User: The target is a protein adenylyltransferase from Methanocorpusculaceae.

Target sequence: MSIRQTVLETLEHEYPYLQERFGLVQLRLFGSVSRGEDSEESDIDLLYIFKPEYETYQNLFALHEYLTELFGRKVDLVSEEWSGERFLSVVLQDAVTCSAGGMA

Starting nanobody, numbered sequentially: QVQLVESGGGLVQAGGSLRLSCAASGSISNVYATGWYRQAPGKQRELVAAINRGGSTEYADSVKGRFTISRDNAKNTVYLQMNSLKPGDTAVYYCNLAQTVNPKLQFYWGQGTQVTVSS

Modelled complex:
């Protein structure tokens, strides 16, 4: 059974806090969970963008630890700003973007 | 896949100096950052210093002005110069490496090296 809806609901409730604490400009769910094609072994794949002043090793590590604890499974973080154009063109087709007013 | 080997720890008197090294080997590709965390008995692990891909550094407030992180890219080695050591610096020091493995961020830890500062 897919965890897609649970992950989306959790992200919707948590995003204002994540944005404030970690300085996120953007957070998007992608990969098998975003498509509802996940298994019990699937990681949660997220694309991120930080505000410039939050682009630090300590902040990235802290975000990773927080999200891993929050979801109770492996989270893979991918920098949207450092990703290649071809990779992004594929994954953004099915990505779900967090916003202050919900998920899109 | 990536191995981190710390060295340079030991026992030193307060006011003394130590230099830690962290040598990385294995499947190293697009390193995001390398750094040092420490953990004293009964305390949470805390960042000490880090150096990122572009050479920018981060330091814990408690070590600023006393510790200096540096990098030798040719040797895949990061150093921590620790001066004016205090008993409160006593801890196990862990090397940590973060790299992008197409395109996912991966974190690797060393086994740790003990630093003990006697009064």

Model: All structures here, and every gain, loss or tie in binding, are computed estimates rather than measurements.

User: Give me a call on Pro103Tyr in the binder: keep, cut, or indifferent?

Model: Keep; predicted binding improves greatly, making this the running best. In CDR3, proline touches target Val78 and Phe87, whereas tyrosine meets Ser83 and Phe87. Its broad aromatic ring probably suits the target's phenylalanine better.

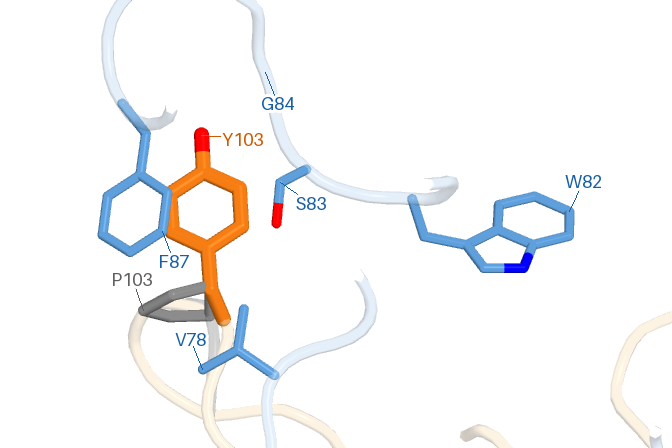
Pro103Tyr near target Val78, Ser83 and Phe87, with the old side chain gray, the new one orange and target residues blue. In every panel, a dashed line is a polar contact in that particular model; the text counts only contacts that most of the models share.

User: Does Leu105Phe give better affinity than the running best has?

Model: Yes, better predicted affinity, so it carries forward. This CDR3 residue keeps its contacts with target Tyr48 and Leu60 and its backbone hydrogen bond to Leu77. Phenylalanine also rests against Leu77, while binder Phe107 reaches target Leu60, suggesting a better-filled hydrophobic patch.

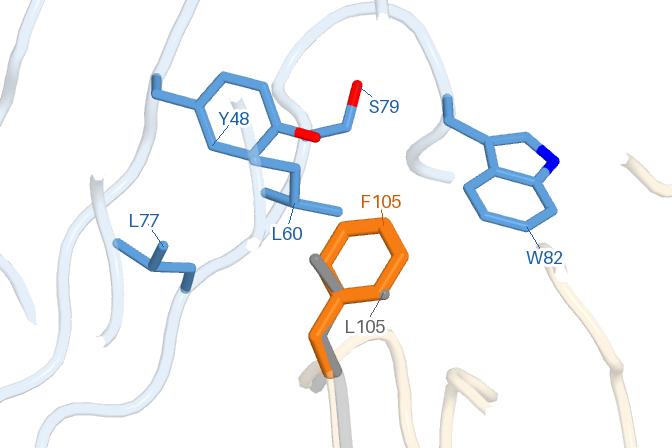
Leu105Phe beside target Tyr48, Leu60 and Leu77.

User: Is Gly54Asp harmful or helpful?

Model: Neither, by prediction, and the running best stands. Neither glycine nor aspartate at this CDR2 position steadily touches the target, which may be why the added charge matters little.

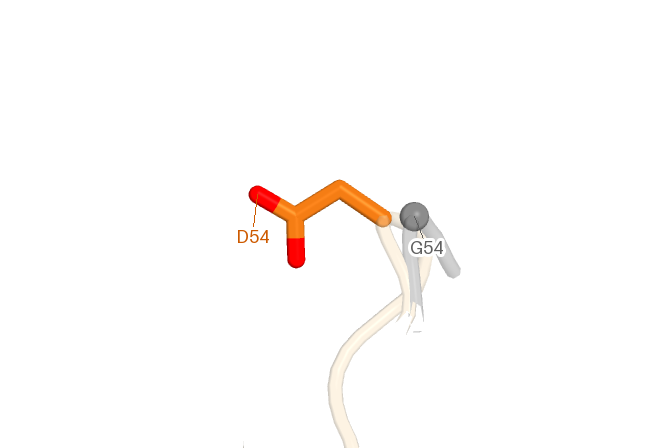
Gly54Asp, with no target residue near enough to draw.

User: Does Ala50Leu sacrifice binding strength?

Model: Yes, modelled strength falls. Both side chains touch target Tyr57 from CDR2, but with leucine, binder Glu58 loses contact with target Thr56 and Tyr57, including a hydrogen bond to the Tyr57 backbone. The extra bulk may displace it.

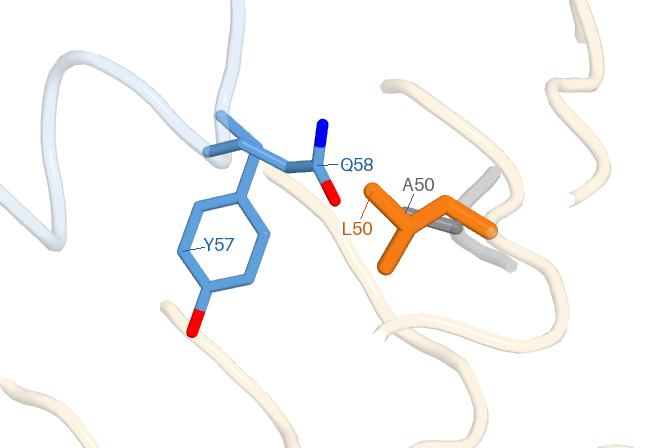
Ala50Leu beside target Tyr57 and Gln58.

User: What's the verdict on Glu58Lys?

Model: Unfavourable, with much weaker predicted binding. The CDR2 glutamate lies against target Thr56 and Tyr57 and hydrogen-bonds to the backbone of Tyr57 and Gln58. Lysine merely touches Gln58. It cannot accept hydrogen bonds from backbone amides, which likely explains the loss.

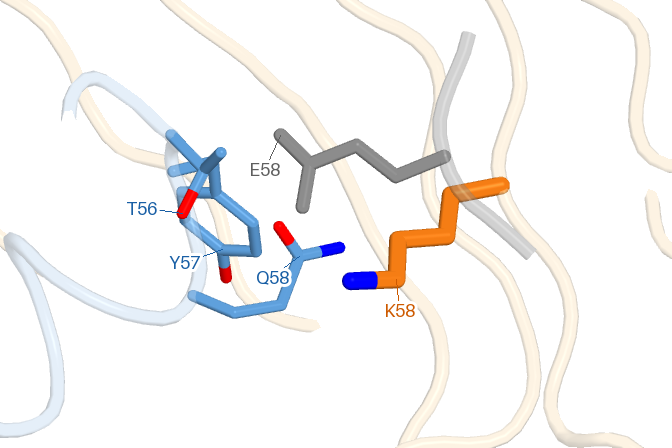
Glu58Lys beside target Thr56, Tyr57 and Gln58.

User: Predict the direction in which Lys104Asp shifts affinity.

Model: Downward; predicted affinity drops sharply. The CDR3 lysine forms salt bridges with target Asp45 and Asp76 and touches Val78. With aspartate, no reliable bound arrangement emerges, plausibly because the negative charges repel.

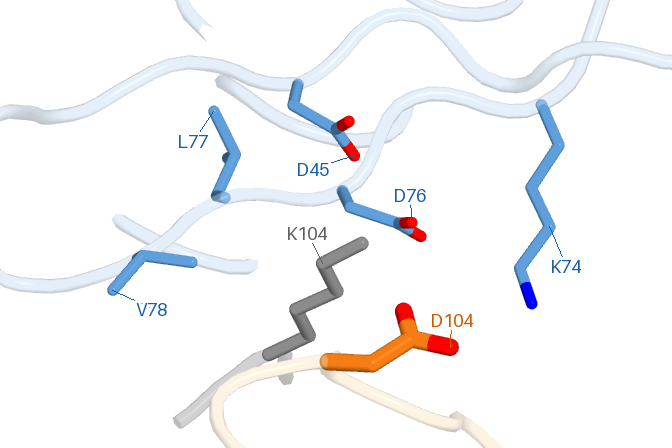
Lys104Asp near target Asp45, Asp76 and Val78.

User: Keep, cut, or indifferent on Tyr32Pro with Phe105Arg?

Model: Cut; computed binding is far worse. In the running best, CDR1's Tyr32 touches target Tyr57, Leu60 and Trp82, and binder Phe105 occupies the hydrophobic patch. The double mutant cannot be placed with confidence. Proline might distort CDR1, or arginine might bury a charge, but their effects aren't separated.

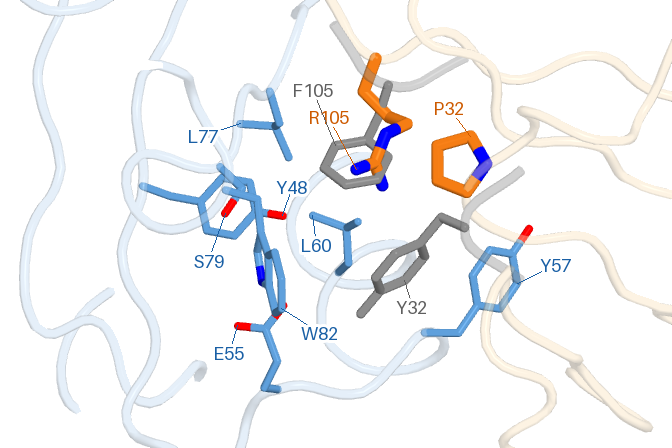
Tyr32Pro and Phe105Arg near target Tyr48, Tyr57, Leu60 and Trp82.

User: Does Phe105Tyr improve on the running best's affinity?

Model: No, predicted affinity is about equal, so phenylalanine stays. Tyrosine preserves the contacts and adds a hydrogen bond to target Tyr48. That bond may only repay the cost of stripping water from the hydroxyl.

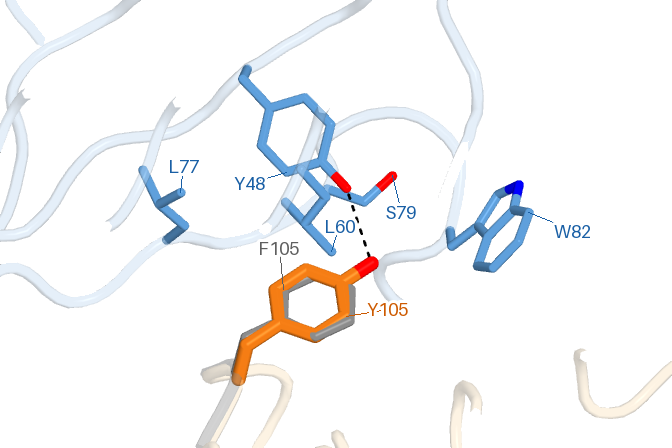
Phe105Tyr beside target Tyr48, Leu60 and Leu77.

User: Is Lys104Pro harmful or helpful?

Model: Very harmful, the predictions say. Proline touches target Asp76 but forms no salt bridges. The binder shifts, gaining contacts that include a backbone hydrogen bond from its Thr100 to target Ser79, while its Tyr103 leaves target Ser83 and Gly84. As with aspartate, losing the positive charge seems costly.

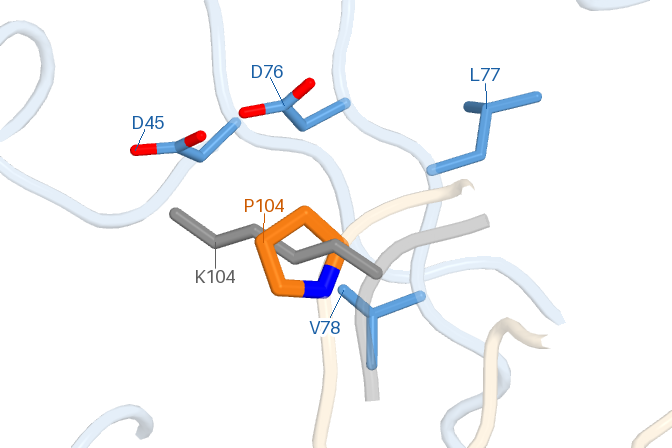
Lys104Pro near target Asp45 and Asp76.

User: Does Tyr32Val with Phe107Leu sacrifice binding strength?

Model: Yes, a great deal of predicted strength. Phe107, in CDR3, nestles against target Tyr57, Leu60, Phe61 and His64. With both binder rings replaced by smaller aliphatic groups, the complex is too uncertain to read contacts from. This pair alone cannot apportion blame.

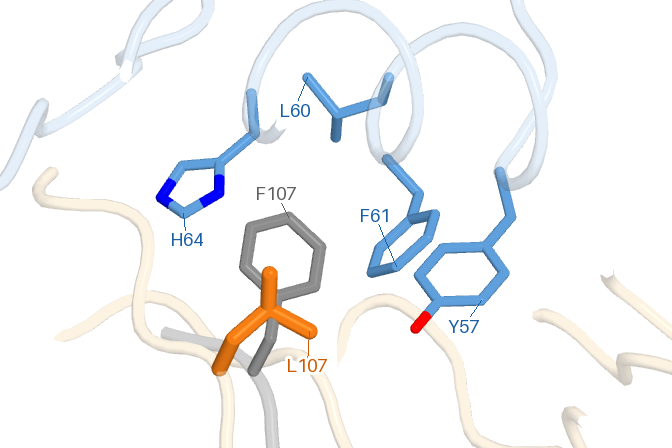
Phe107Leu from the paired design, near target Tyr57, Leu60, Phe61 and His64.

User: What's the verdict on Phe107Leu alone?

Model: Unfavourable, with far weaker binding expected. Again no dependable complex emerges, so this mutation suffices even with binder Tyr32 intact. Leucine is hydrophobic too, which suggests that this largely aromatic helical surface needs the ring's size and flatness.

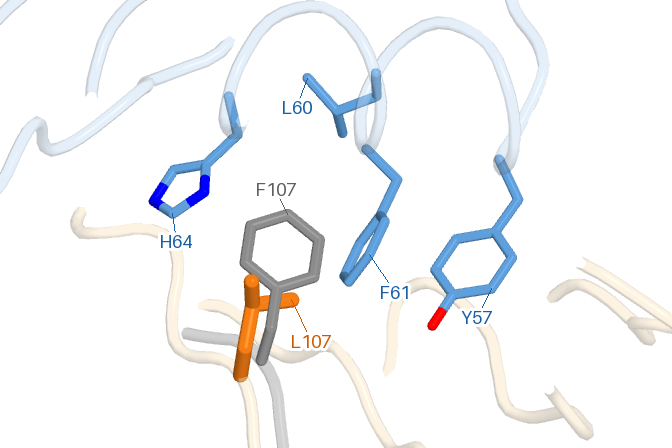
Phe107Leu near target Tyr57, Leu60, Phe61 and His64.

User: Which way does Phe105Pro shift affinity?

Model: Steeply downward, by prediction. The binder has no well-defined placement. Proline lacks both the aromatic ring that meets target Tyr48 and Leu60 and an amide hydrogen, so backbone pairing with target Leu77 may suffer too.

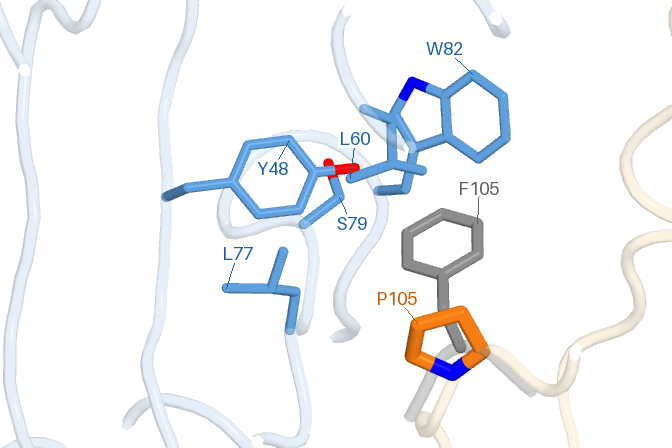
Phe105Pro near target Tyr48, Leu60 and Leu77.

User: Your call on Tyr103Asp: keep, cut, or indifferent?

Model: Cut; modelled binding worsens. Tyrosine covers target Ser83, Gly84 and Phe87, whereas aspartate only grazes Leu77, Val78 and Phe87. A short, charged side chain seems poorly matched to these nonpolar neighbours.

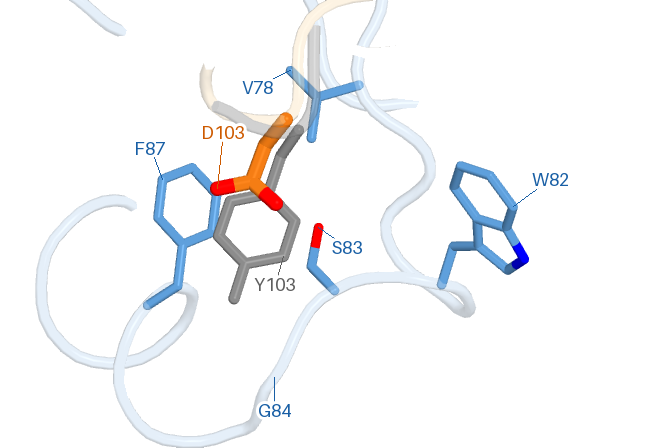
Tyr103Asp near target Ser83, Gly84 and Phe87.

User: Does Ala98Met give better affinity than the running best has?

Model: No, far poorer predicted affinity. The CDR3 alanine touches only target Tyr57, and methionine adds Leu60 and Phe61. However, binder Tyr32 and Phe107 both lose target Tyr57, and Phe107 also loses target Leu60. The longer chain probably crowds these rings, so its extra contacts come at a price.

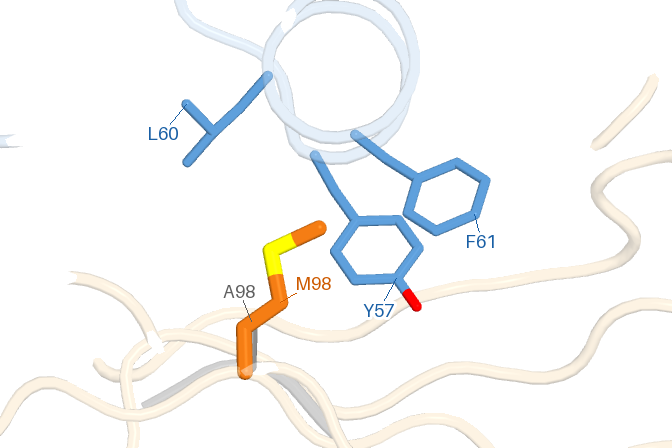
Ala98Met beside target Tyr57, Leu60 and Phe61.

User: Is Ile28Thr with Tyr32His harmful or helpful?

Model: Helpful, by prediction, and both CDR1 mutations join the running best. Binder position 28 has no stable target contact before or after. Histidine keeps target Trp82 but gives up tyrosine's contacts with Tyr57 and Leu60. These contacts don't explain the gain, and neither mutation can be credited alone.

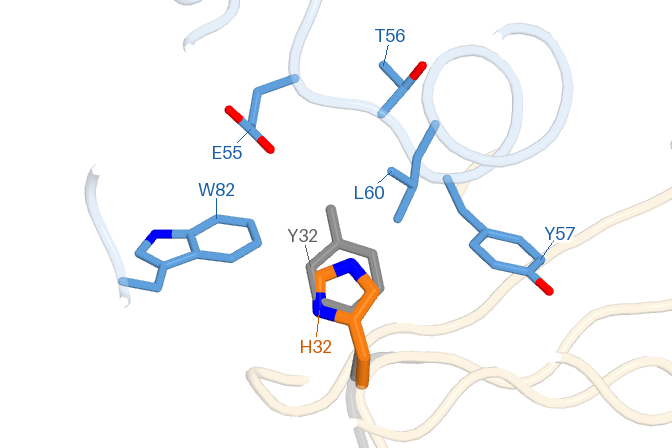
Tyr32His near target Tyr57, Leu60 and Trp82.

User: Does Ala98Leu with Tyr103Asn sacrifice binding strength?

Model: Yes, computed strength falls greatly. Leucine still touches target Tyr57. Asparagine retains target Phe87 but loses Ser83 and Gly84, including tyrosine's hydrogen bond to the Gly84 backbone. Binder Phe105 also loses the contact with target Trp82 seen in the running best. Crowding by leucine, the missing ring, or both could be responsible.

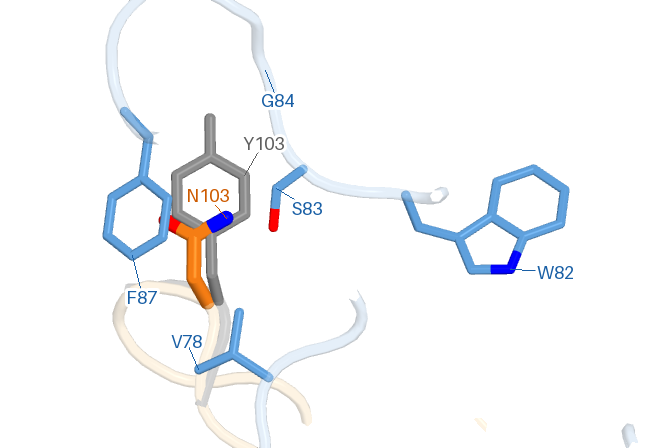
Tyr103Asn near target Ser83, Gly84 and Phe87.

User: What's the verdict on Leu97His?

Model: Unfavourable, with weaker predicted binding. Neither side chain at this CDR3 position steadily contacts the target, so the effect looks indirect. Binder Glu58 loses its hydrogen bonds to the backbone of target Tyr57 and Gln58. New contacts from binder Asn52 and Arg53 apparently fail to compensate.

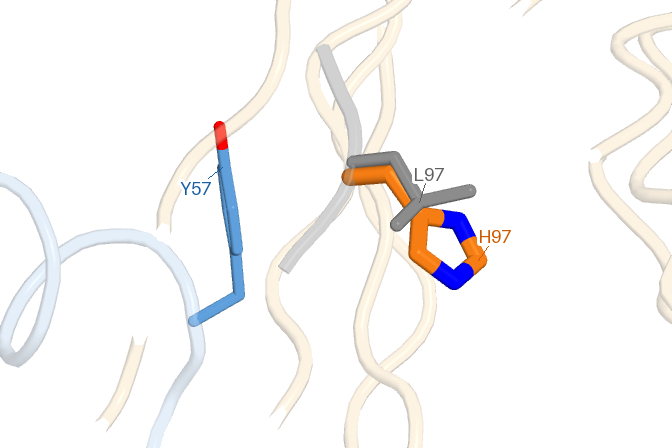
Leu97His with target Tyr57.

User: Predict the direction in which Ala98Asp with Phe105Tyr shifts affinity.

Model: Downward; expected affinity drops sharply. No trustworthy bound structure emerges. Phe105Tyr alone is neutral in an earlier design, so suspicion falls on aspartate, which would put a charge where alanine sits against target Tyr57.

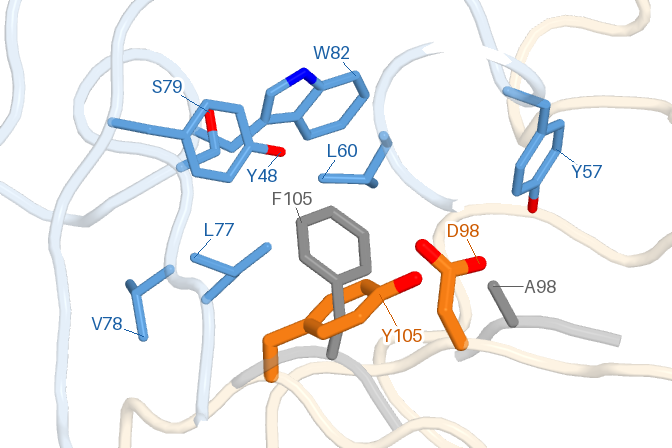
Ala98Asp and Phe105Tyr near target Tyr48, Tyr57, Leu60 and Leu77.

User: Which design is best overall?

Model: The one carrying Ile28Thr, Tyr32His, Pro103Tyr and Leu105Phe. It is predicted to bind far better than the starting nanobody, with a confidently modelled interface.

Its sequence: QVQLVESGGGLVQAGGSLRLSCAASGSTSNVHATGWYRQAPGKQRELVAAINRGGSTEYADSVKGRFTISRDNAKNTVYLQMNSLKPGDTAVYYCNLAQTVNYKFQFYWGQGTQVTVSS

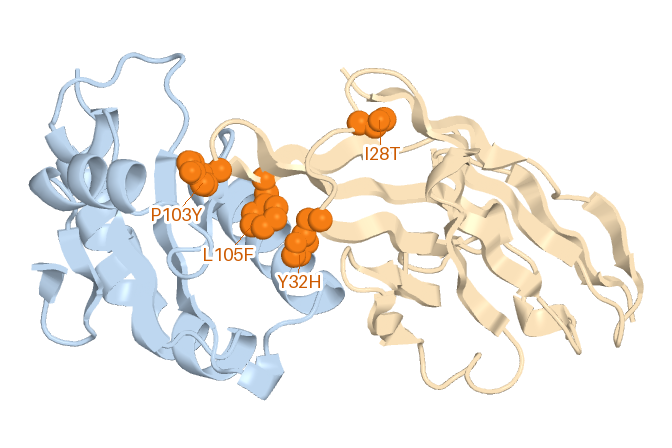
The whole final complex, with the target pale blue, the binder pale orange and the mutated side chains as orange spheres.

User: What does this target want from a binder?

Model: The predictions favour a CDR3 with aromatic rings around a positive charge. Binder Tyr103 covers target Phe87, and binder Lys104 pairs with target Asp45 and Asp76. Phenylalanine or tyrosine at binder position 105 meets target Tyr48 and Leu60 while pairing with the Leu77 backbone, and binder Phe107 sits against target Leu60, Phe61 and His64.

Around target Tyr57, they favour small alanines at binder positions 50 and 98, with binder Glu58 accepting hydrogen bonds from the target's backbone. In CDR1, they prefer Thr28 and His32, assessed only as a pair.

They argue against bulk at binder positions 50 and 98, charge reversal at 58 or 104, proline at 104 or 105, and loss of the aromatic ring at 103, 105 or 107. They also disfavour histidine at 97, even though that position has no steady contact with the target.